# Antibody Fv variants against a GIY-YIG domain protein

The target was a GIY-YIG catalytic domain-containing protein from Bacillota.

Target sequence: MDRKKELKEQYKQMKSEMGIFAVRTKDGTKYFLETTQNLKGKINSTRFQLQHGSHPNKAMQNEWNQRGENNFVIEILEKLEYDKDDETKTDYSEELSIMKMLWEEKLNKN

Starting Fv, with VH and VL each numbered sequentially: VH: QVQLVQSGAEVKKPGASVKVSCKAFGYTFTNFLIHWVRQAPGQGLEWVGWIYPLSGDTNYAQKFQGRVTMTRDTSISTAYMELSRLRSDDTAVYYCARLQYKNSPNAIWGQGTMVTVSS VL: DIQMTQSPSSVSASVGDRVTIACRASESISNYLNWYQQRPGKAPQLLIYAASNLASGVPSRFSGSGSGTDFTLTINSLQPEDFATYYCQQNPGTTYTFGGGTKLEIK

Folding the sequences together gives this model.
Amino acid sequence: MDRKKELKEQYKQMKSEMGIFAVRTKDGTKYFLETTQNLKGKINSTRFQLQHGSHPNKAMQNEWNQRGENNFVIEILEKLEYDKDDETKTDYSEELSIMKMLWEEKLNKN
Amino acid sequence: QVQLVQSGAEVKKPGASVKVSCKAFGYTFTNFLIHWVRQAPGQGLEWVGWIYPLSGDTNYAQKFQGRVTMTRDTSISTAYMELSRLRSDDTAVYYCARLQYKNSPNAIWGQGTMVTVSS
Amino acid sequence: DIQMTQSPSSVSASVGDRVTIACRASESISNYLNWYQQRPGKAPQLLIYAASNLASGVPSRFSGSGSGTDFTLTINSLQPEDFATYYCQQNPGTTYTFGGGTKLEIK
């Protein structure tokens, strides 16, 4: 009985959700878009960094500080599906870059 | 394994329309742009436009605005390009392609579809 | 509206020669420039991406350089299979543009 193999298959099936989220003002006048292969983790770390003044995106941090946390929403915009035909694929940076390009164009037209 | 397979050659008269299909295999069809690129006999490559199969969003080269329509059917992993009001100078091989975006090391081209417009 | 100017339009060379092909963008495209090779009767194939990176399976005699507006493709020690047409192509945003092509012919 190979418990290591069974646990590894369970972790594969518990894949992190990936996609694009926004840090935006409630009035909709400012957006900051980010892509990630781990939406839950990245959103949590982003909120933590903003609350503590340590987010590496200085423009985002400045808007957060200036407007206050209560005037922001952090929300998932779209999820990206894993490749069903290649279960060994671990890098989705190209797919996420395309998704970000399209969201940036969509929001700039508004 | 990863491939794009296009529909067969077409012969059309001026003023008609043509619809070329492009079926994707071996990757998640919805996640990448599908480009259409044409090449008239003895000429260079000419970008026609792209479709993003996930949303159906399109972007067309200005030359083709108003004459080209790109669609897809995600249930069969197939993209389509329809060109209307055909003229003799639309005679070309039409390729579908998954072109690389920014830093991707791969591009995938269909085999091409010859469209001949003659009276 | 980014224009791509490719030069020369054709070049004659012998096996073993070093050949350089130039591509100029009408505005800065950073390093978002690709090179394609097209042999007669075949679909184009990706040769170089992001200005200087070899695509999968491309021989090391091919190299790319440049950023901003001026880019070059170099073929060191030309081989018989390298006689083809070469295209540059830009993709820094949502539109795509090919250069006019450079036909590399045997001298």

Every structure and outcome described here was computed, and none was measured.

## 1. VH Asn31→Ile

With VH Asn31→Ile in CDR-H1, predicted affinity fell far below that of the starting design, the initial reference. The asparagine had lain against target Leu80 and Glu95 and hydrogen-bonded to the backbone of Glu81. The variant could not be placed reliably on the target, leaving the isoleucine's contacts unknown.

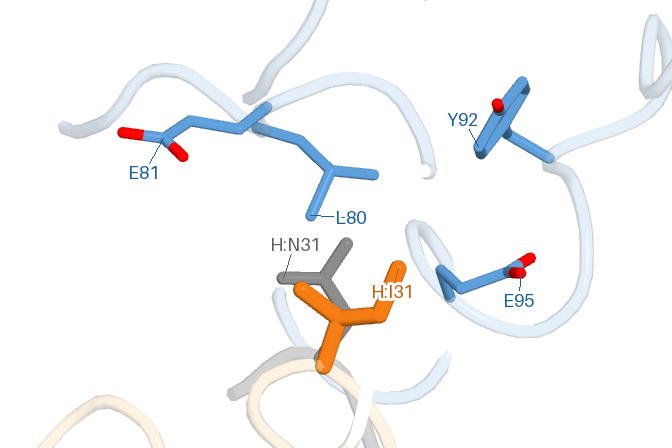
VH Asn31→Ile beside target Leu80, Glu81, Tyr92 and Glu95, with the old side chain gray, the new one orange and target residues blue. Dashes in these pictures mark polar contacts in a single prediction; the text follows the consensus of the predictions, so the two can differ.

## 2. VH Asn31→Phe

VH Asn31→Phe left predicted binding about the same and was not retained. The ring gave up the hydrogen bond but met target Leu80, Asp83, Tyr92 and Glu95, which may have compensated. Since a large nonpolar residue was tolerated, isoleucine's difficulty perhaps lay in its branching close to the backbone.

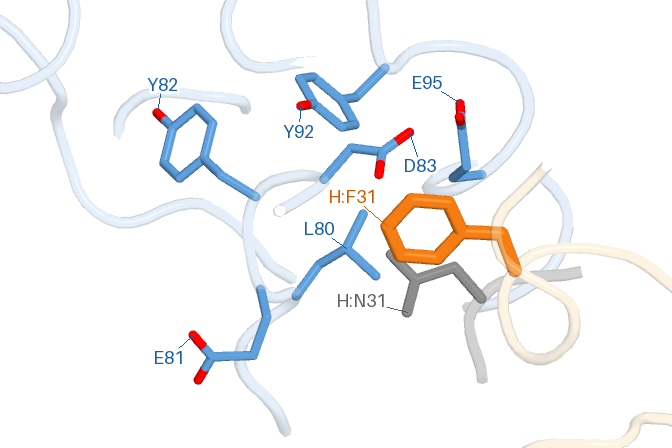
VH Asn31→Phe with target Leu80 to Asp83, Tyr92 and Glu95.

## 3. VH Ser104→Arg

In CDR-H3, VH Ser104→Arg made little difference to predicted affinity, so serine stayed. Serine had hydrogen-bonded to target Glu94. Arginine still touched that glutamate but bonded to the adjacent Ser93 instead, apparently an even exchange, and its charge yielded no salt bridge.

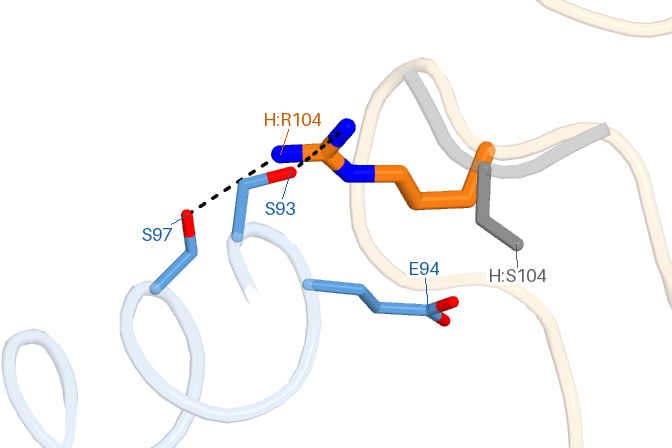
VH Ser104→Arg near target Ser93, Glu94 and Ser97.

## 4. VH Tyr101→Phe

The VH Tyr101→Phe variant was predicted to bind more tightly and became the reference. This CDR-H3 residue kept its backbone hydrogen bond to target Glu94 and its contacts with Ser97, Ile98 and Met101, and now also rested against Glu94. VH Trp50 reached target Met101, and VH Asp57 reached target Leu102. Removing the hydroxyl may have let the ring settle better against a largely nonpolar helix face.

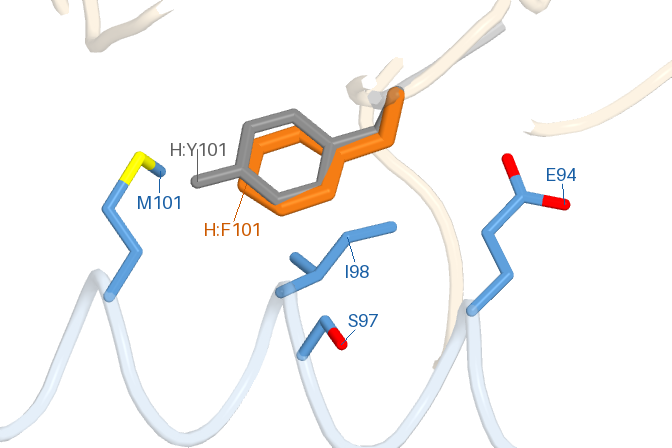
VH Tyr101→Phe against target Glu94, Ser97, Ile98 and Met101.

## 5. VH Trp50→Met/VH Tyr52→Phe

The CDR-H2 pair VH Trp50→Met/VH Tyr52→Phe was far less likely to bind, by the model, and was dropped. In the reference, the tryptophan covered target Met101 and Leu102, and the tyrosine Ile98 and Leu102. No dependable complex emerged, and the loss of the indole could not be separated from that of the hydroxyl.

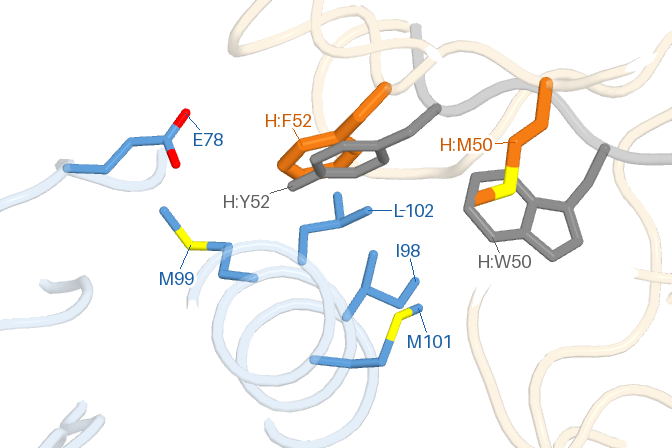
VH Trp50→Met/VH Tyr52→Phe with target Glu78, Ile98, Met99, Met101 and Leu102.

## 6. VH Tyr52→Met

VH Tyr52→Met was predicted to diminish binding severely, and tyrosine was kept. The variant's position on the target was uncertain. A flexible methionine was plausibly a poor substitute for a rigid, flat ring over target Ile98 and Leu102, although the hydroxyl may also have mattered.

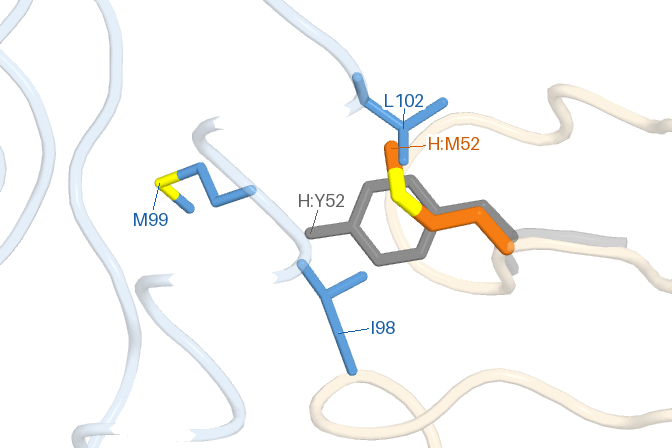
VH Tyr52→Met superimposed on the reference pose, with target Ile98, Met99 and Leu102.

## 7. VH Leu33→Phe

After VH Leu33→Phe in CDR-H1, predicted affinity decreased sharply, leaving the reference unchanged. Leucine had touched target Ile98, whereas phenylalanine extended to Met101 and Leu102 as well, and VH Arg98 gained a salt bridge to target Glu94. However, VH Trp50 lost target Met101 and VH Asp57 lost target Leu102. The larger ring may have won its contacts by crowding its neighbors.

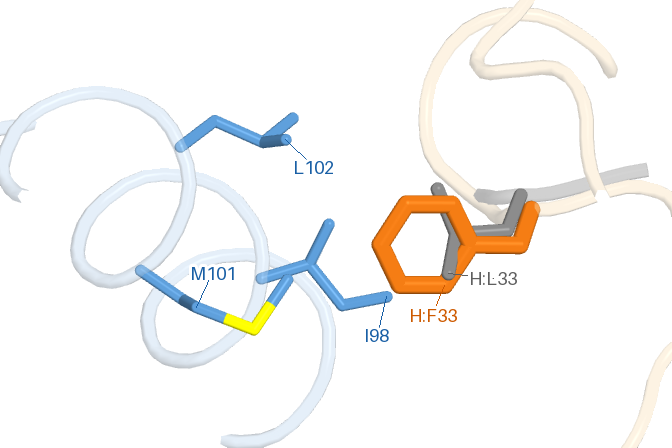
VH Leu33→Phe facing target Ile98, Met101 and Leu102.

## 8. VH Trp50→His/VL Thr94→Ser

VH Trp50→His/VL Thr94→Ser was predicted to destabilize the complex and was set aside. Where tryptophan had covered target Met101 and Leu102, histidine only grazed Leu102. The CDR-L3 serine kept threonine's contact with target Met101 and hydrogen-bonded to Glu105. Among other shifts, VH Asp57 left target Leu102 for a salt bridge with Lys106. Reduced nonpolar cover was a plausible cause, though this variant alone could not assign it.

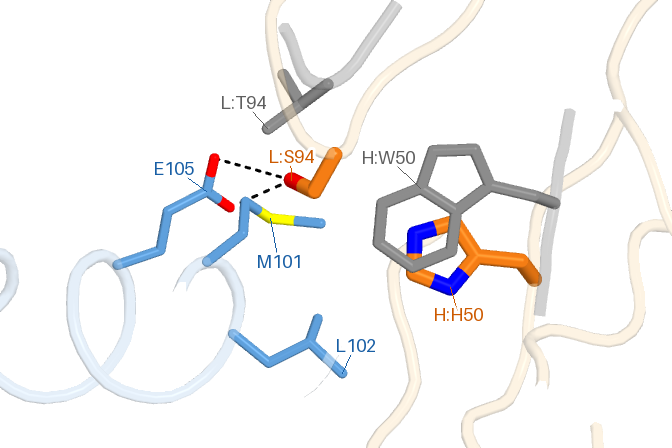
VH Trp50→His/VL Thr94→Ser around target Met101, Leu102 and Glu105.

## 9. VH Tyr52→Thr/VH Phe101→Tyr

The variant VH Tyr52→Thr/VH Phe101→Tyr was predicted to bind much more weakly and was discarded. It gave no trustworthy pose. One mutation restored the less favored tyrosine in CDR-H3, while the other removed the ring over target Ile98 and Leu102. The result was consistent with a need for VH Tyr52, without isolating it.

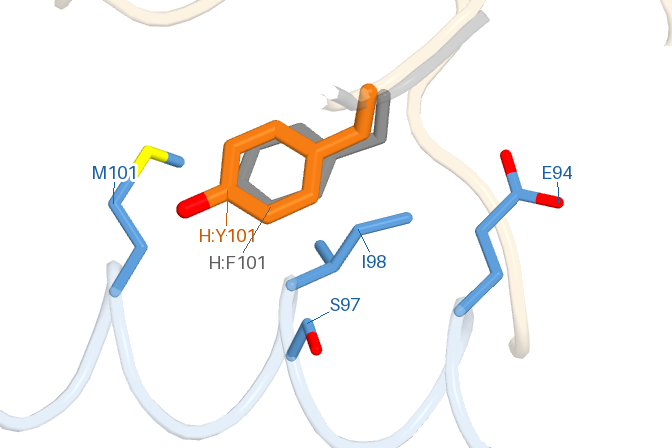
VH Phe101→Tyr overlaid on the reference pose, with target Glu94, Ser97, Ile98 and Met101.

## 10. VH Gln100→Pro/VL Gly93→Asp

Together, VH Gln100→Pro/VL Gly93→Asp were predicted to boost binding, and both were carried forward. The CDR-H3 glutamine had only brushed target Glu94, and proline made no lasting contact. The CDR-L3 glycine had skimmed target Met101, while aspartate sat near the like charge of Glu105. These direct contacts did not explain the gain.

Elsewhere, target Glu94 acquired a salt bridge from VH Arg98 and a hydrogen bond from VH Asn106, although its packing with VH Phe101 lapsed, as did that of VH Asn31 with target Leu80. Proline may have reshaped the loop, but neither mutation was examined alone.

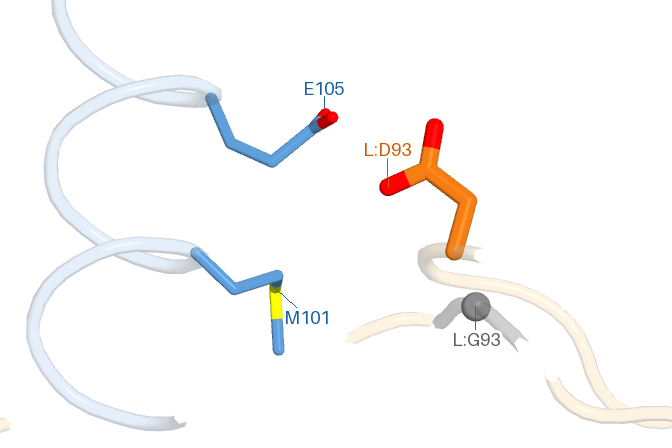
VL Gly93→Asp near target Met101 and Glu105.

## 11. VH Ser104→Asn

VH Ser104→Asn decreased predicted affinity relative to the new reference and was not kept. Asparagine remained against target Glu94 without serine's hydrogen bond, and VH Asp57 lost target Leu102. Unlike arginine, it formed no replacement bond, suggesting that a hydrogen bond from this position mattered.

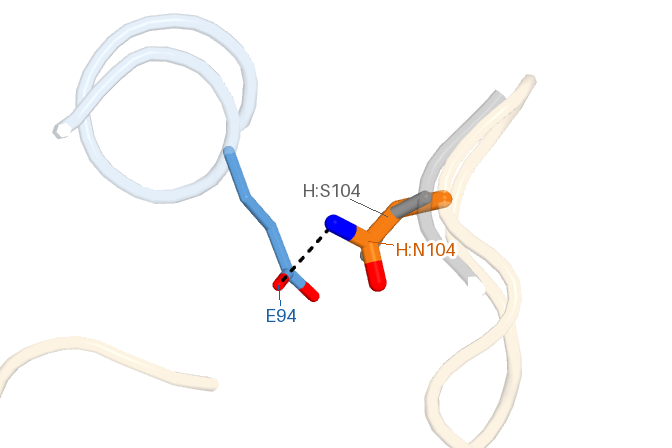
VH Ser104→Asn beside target Glu94.

## 12. VH Leu54→Arg

VH Leu54→Arg in CDR-H2 was predicted to stabilize the complex, and this variant became the reference. Leucine had scarcely reached target Glu78. Arginine formed salt bridges with target Glu78 and Glu81, hydrogen-bonded to the Lys79 backbone and lay against Met99. A long, positively charged side chain appeared well matched to this acidic patch beside the helix.

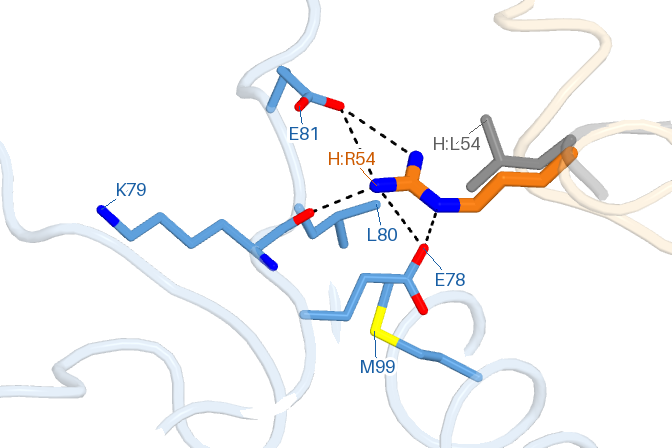
VH Leu54→Arg with target Glu78, Lys79, Leu80, Glu81 and Met99.

## 13. VH Phe32→Ser

With VH Phe32→Ser, the Fv was less likely to bind, by the model, so phenylalanine remained. The CDR-H1 ring had spanned target Glu94, Glu95 and Ile98, but serine made only glancing contact with the latter two. VH Leu33 also lost target Met101. New contacts from VH Tyr27 and VH Asn106 apparently could not replace the buried ring surface.

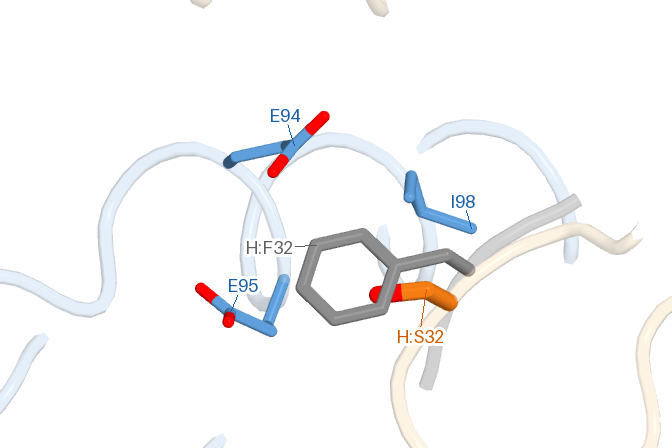
VH Phe32→Ser opposite target Glu94, Glu95 and Ile98.

## 14. VH Asp57→Leu

The CDR-H2 mutation VH Asp57→Leu was predicted to diminish binding and was not adopted. Both side chains touched target Leu102, so the contacts offered no explanation. Giving a nonpolar target residue a nonpolar partner was not in itself an advantage.

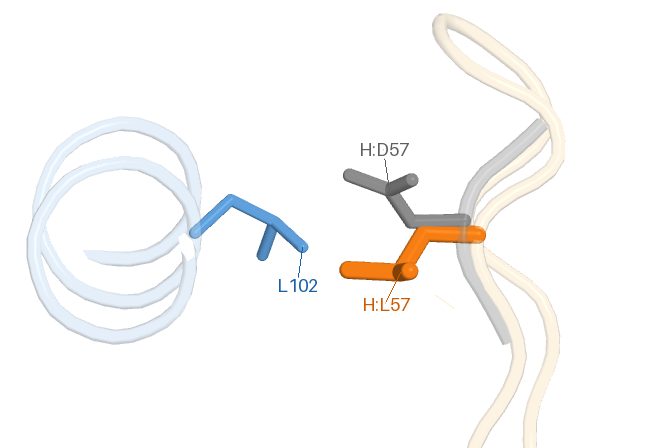
VH Asp57→Leu next to target Leu102.

## 15. VL Thr94→Ser

On its own, VL Thr94→Ser left predicted affinity essentially unchanged, and the reference stood. Serine still met target Met101 and replaced packing against Glu105 with a hydrogen bond, while VH Phe32 lost target Ile98 and VH Leu33 lost target Met101. This neutrality pointed to VH Trp50→His as the liability in variant 8, although the backgrounds differed.

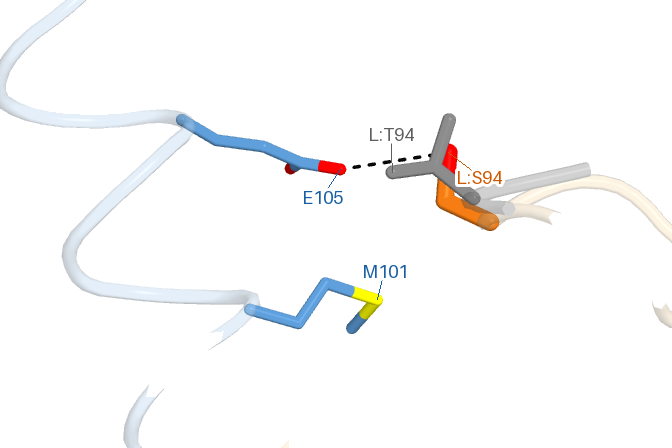
VL Thr94→Ser with target Met101 and Glu105.

## The final design and the target's preferences

Variant 12 was the best overall and was predicted to bind far more tightly than the start. It carried VH Leu54→Arg/VH Gln100→Pro/VH Tyr101→Phe/VL Gly93→Asp.

Final sequence: VH: QVQLVQSGAEVKKPGASVKVSCKAFGYTFTNFLIHWVRQAPGQGLEWVGWIYPRSGDTNYAQKFQGRVTMTRDTSISTAYMELSRLRSDDTAVYYCARLPFKNSPNAIWGQGTMVTVSS VL: DIQMTQSPSSVSASVGDRVTIACRASESISNYLNWYQQRPGKAPQLLIYAASNLASGVPSRFSGSGSGTDFTLTINSLQPEDFATYYCQQNPDTTYTFGGGTKLEIK

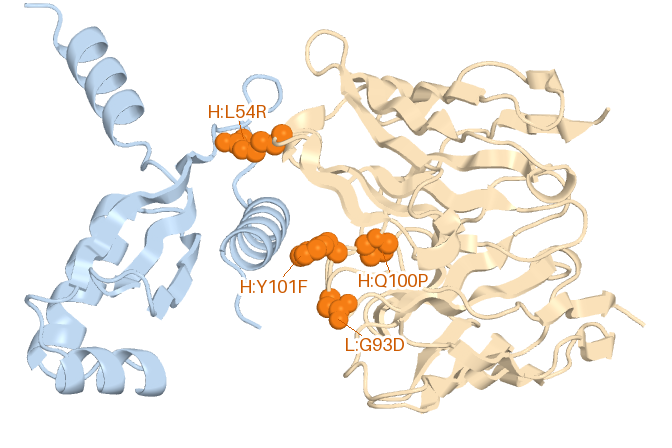
The final complex, with the target pale blue, the binder pale orange and side chains that differ from the start as orange spheres.

The predictions favored a largely aromatic cover for the target helix around Ile98, Met101 and Leu102. This came from VH Phe32, Trp50, Tyr52 and Phe101, with the smaller leucine preferred at VH 33. Around that core, they favored arginine at VH 54 for target Glu78 and Glu81, a hydrogen-bonding side chain at VH 104 near target Glu94, and aspartate over leucine at VH 57. VH Pro100 and VL Asp93 were supported only as a pair. VH 31 accepted asparagine or phenylalanine, and VL 94 threonine or serine.

The changes to avoid, by the model, were shrinking the aromatic residues at VH 32, 50 and 52, enlarging VH Leu33 to phenylalanine, restoring the hydroxyl at VH 101, and placing isoleucine at VH 31 or asparagine at VH 104.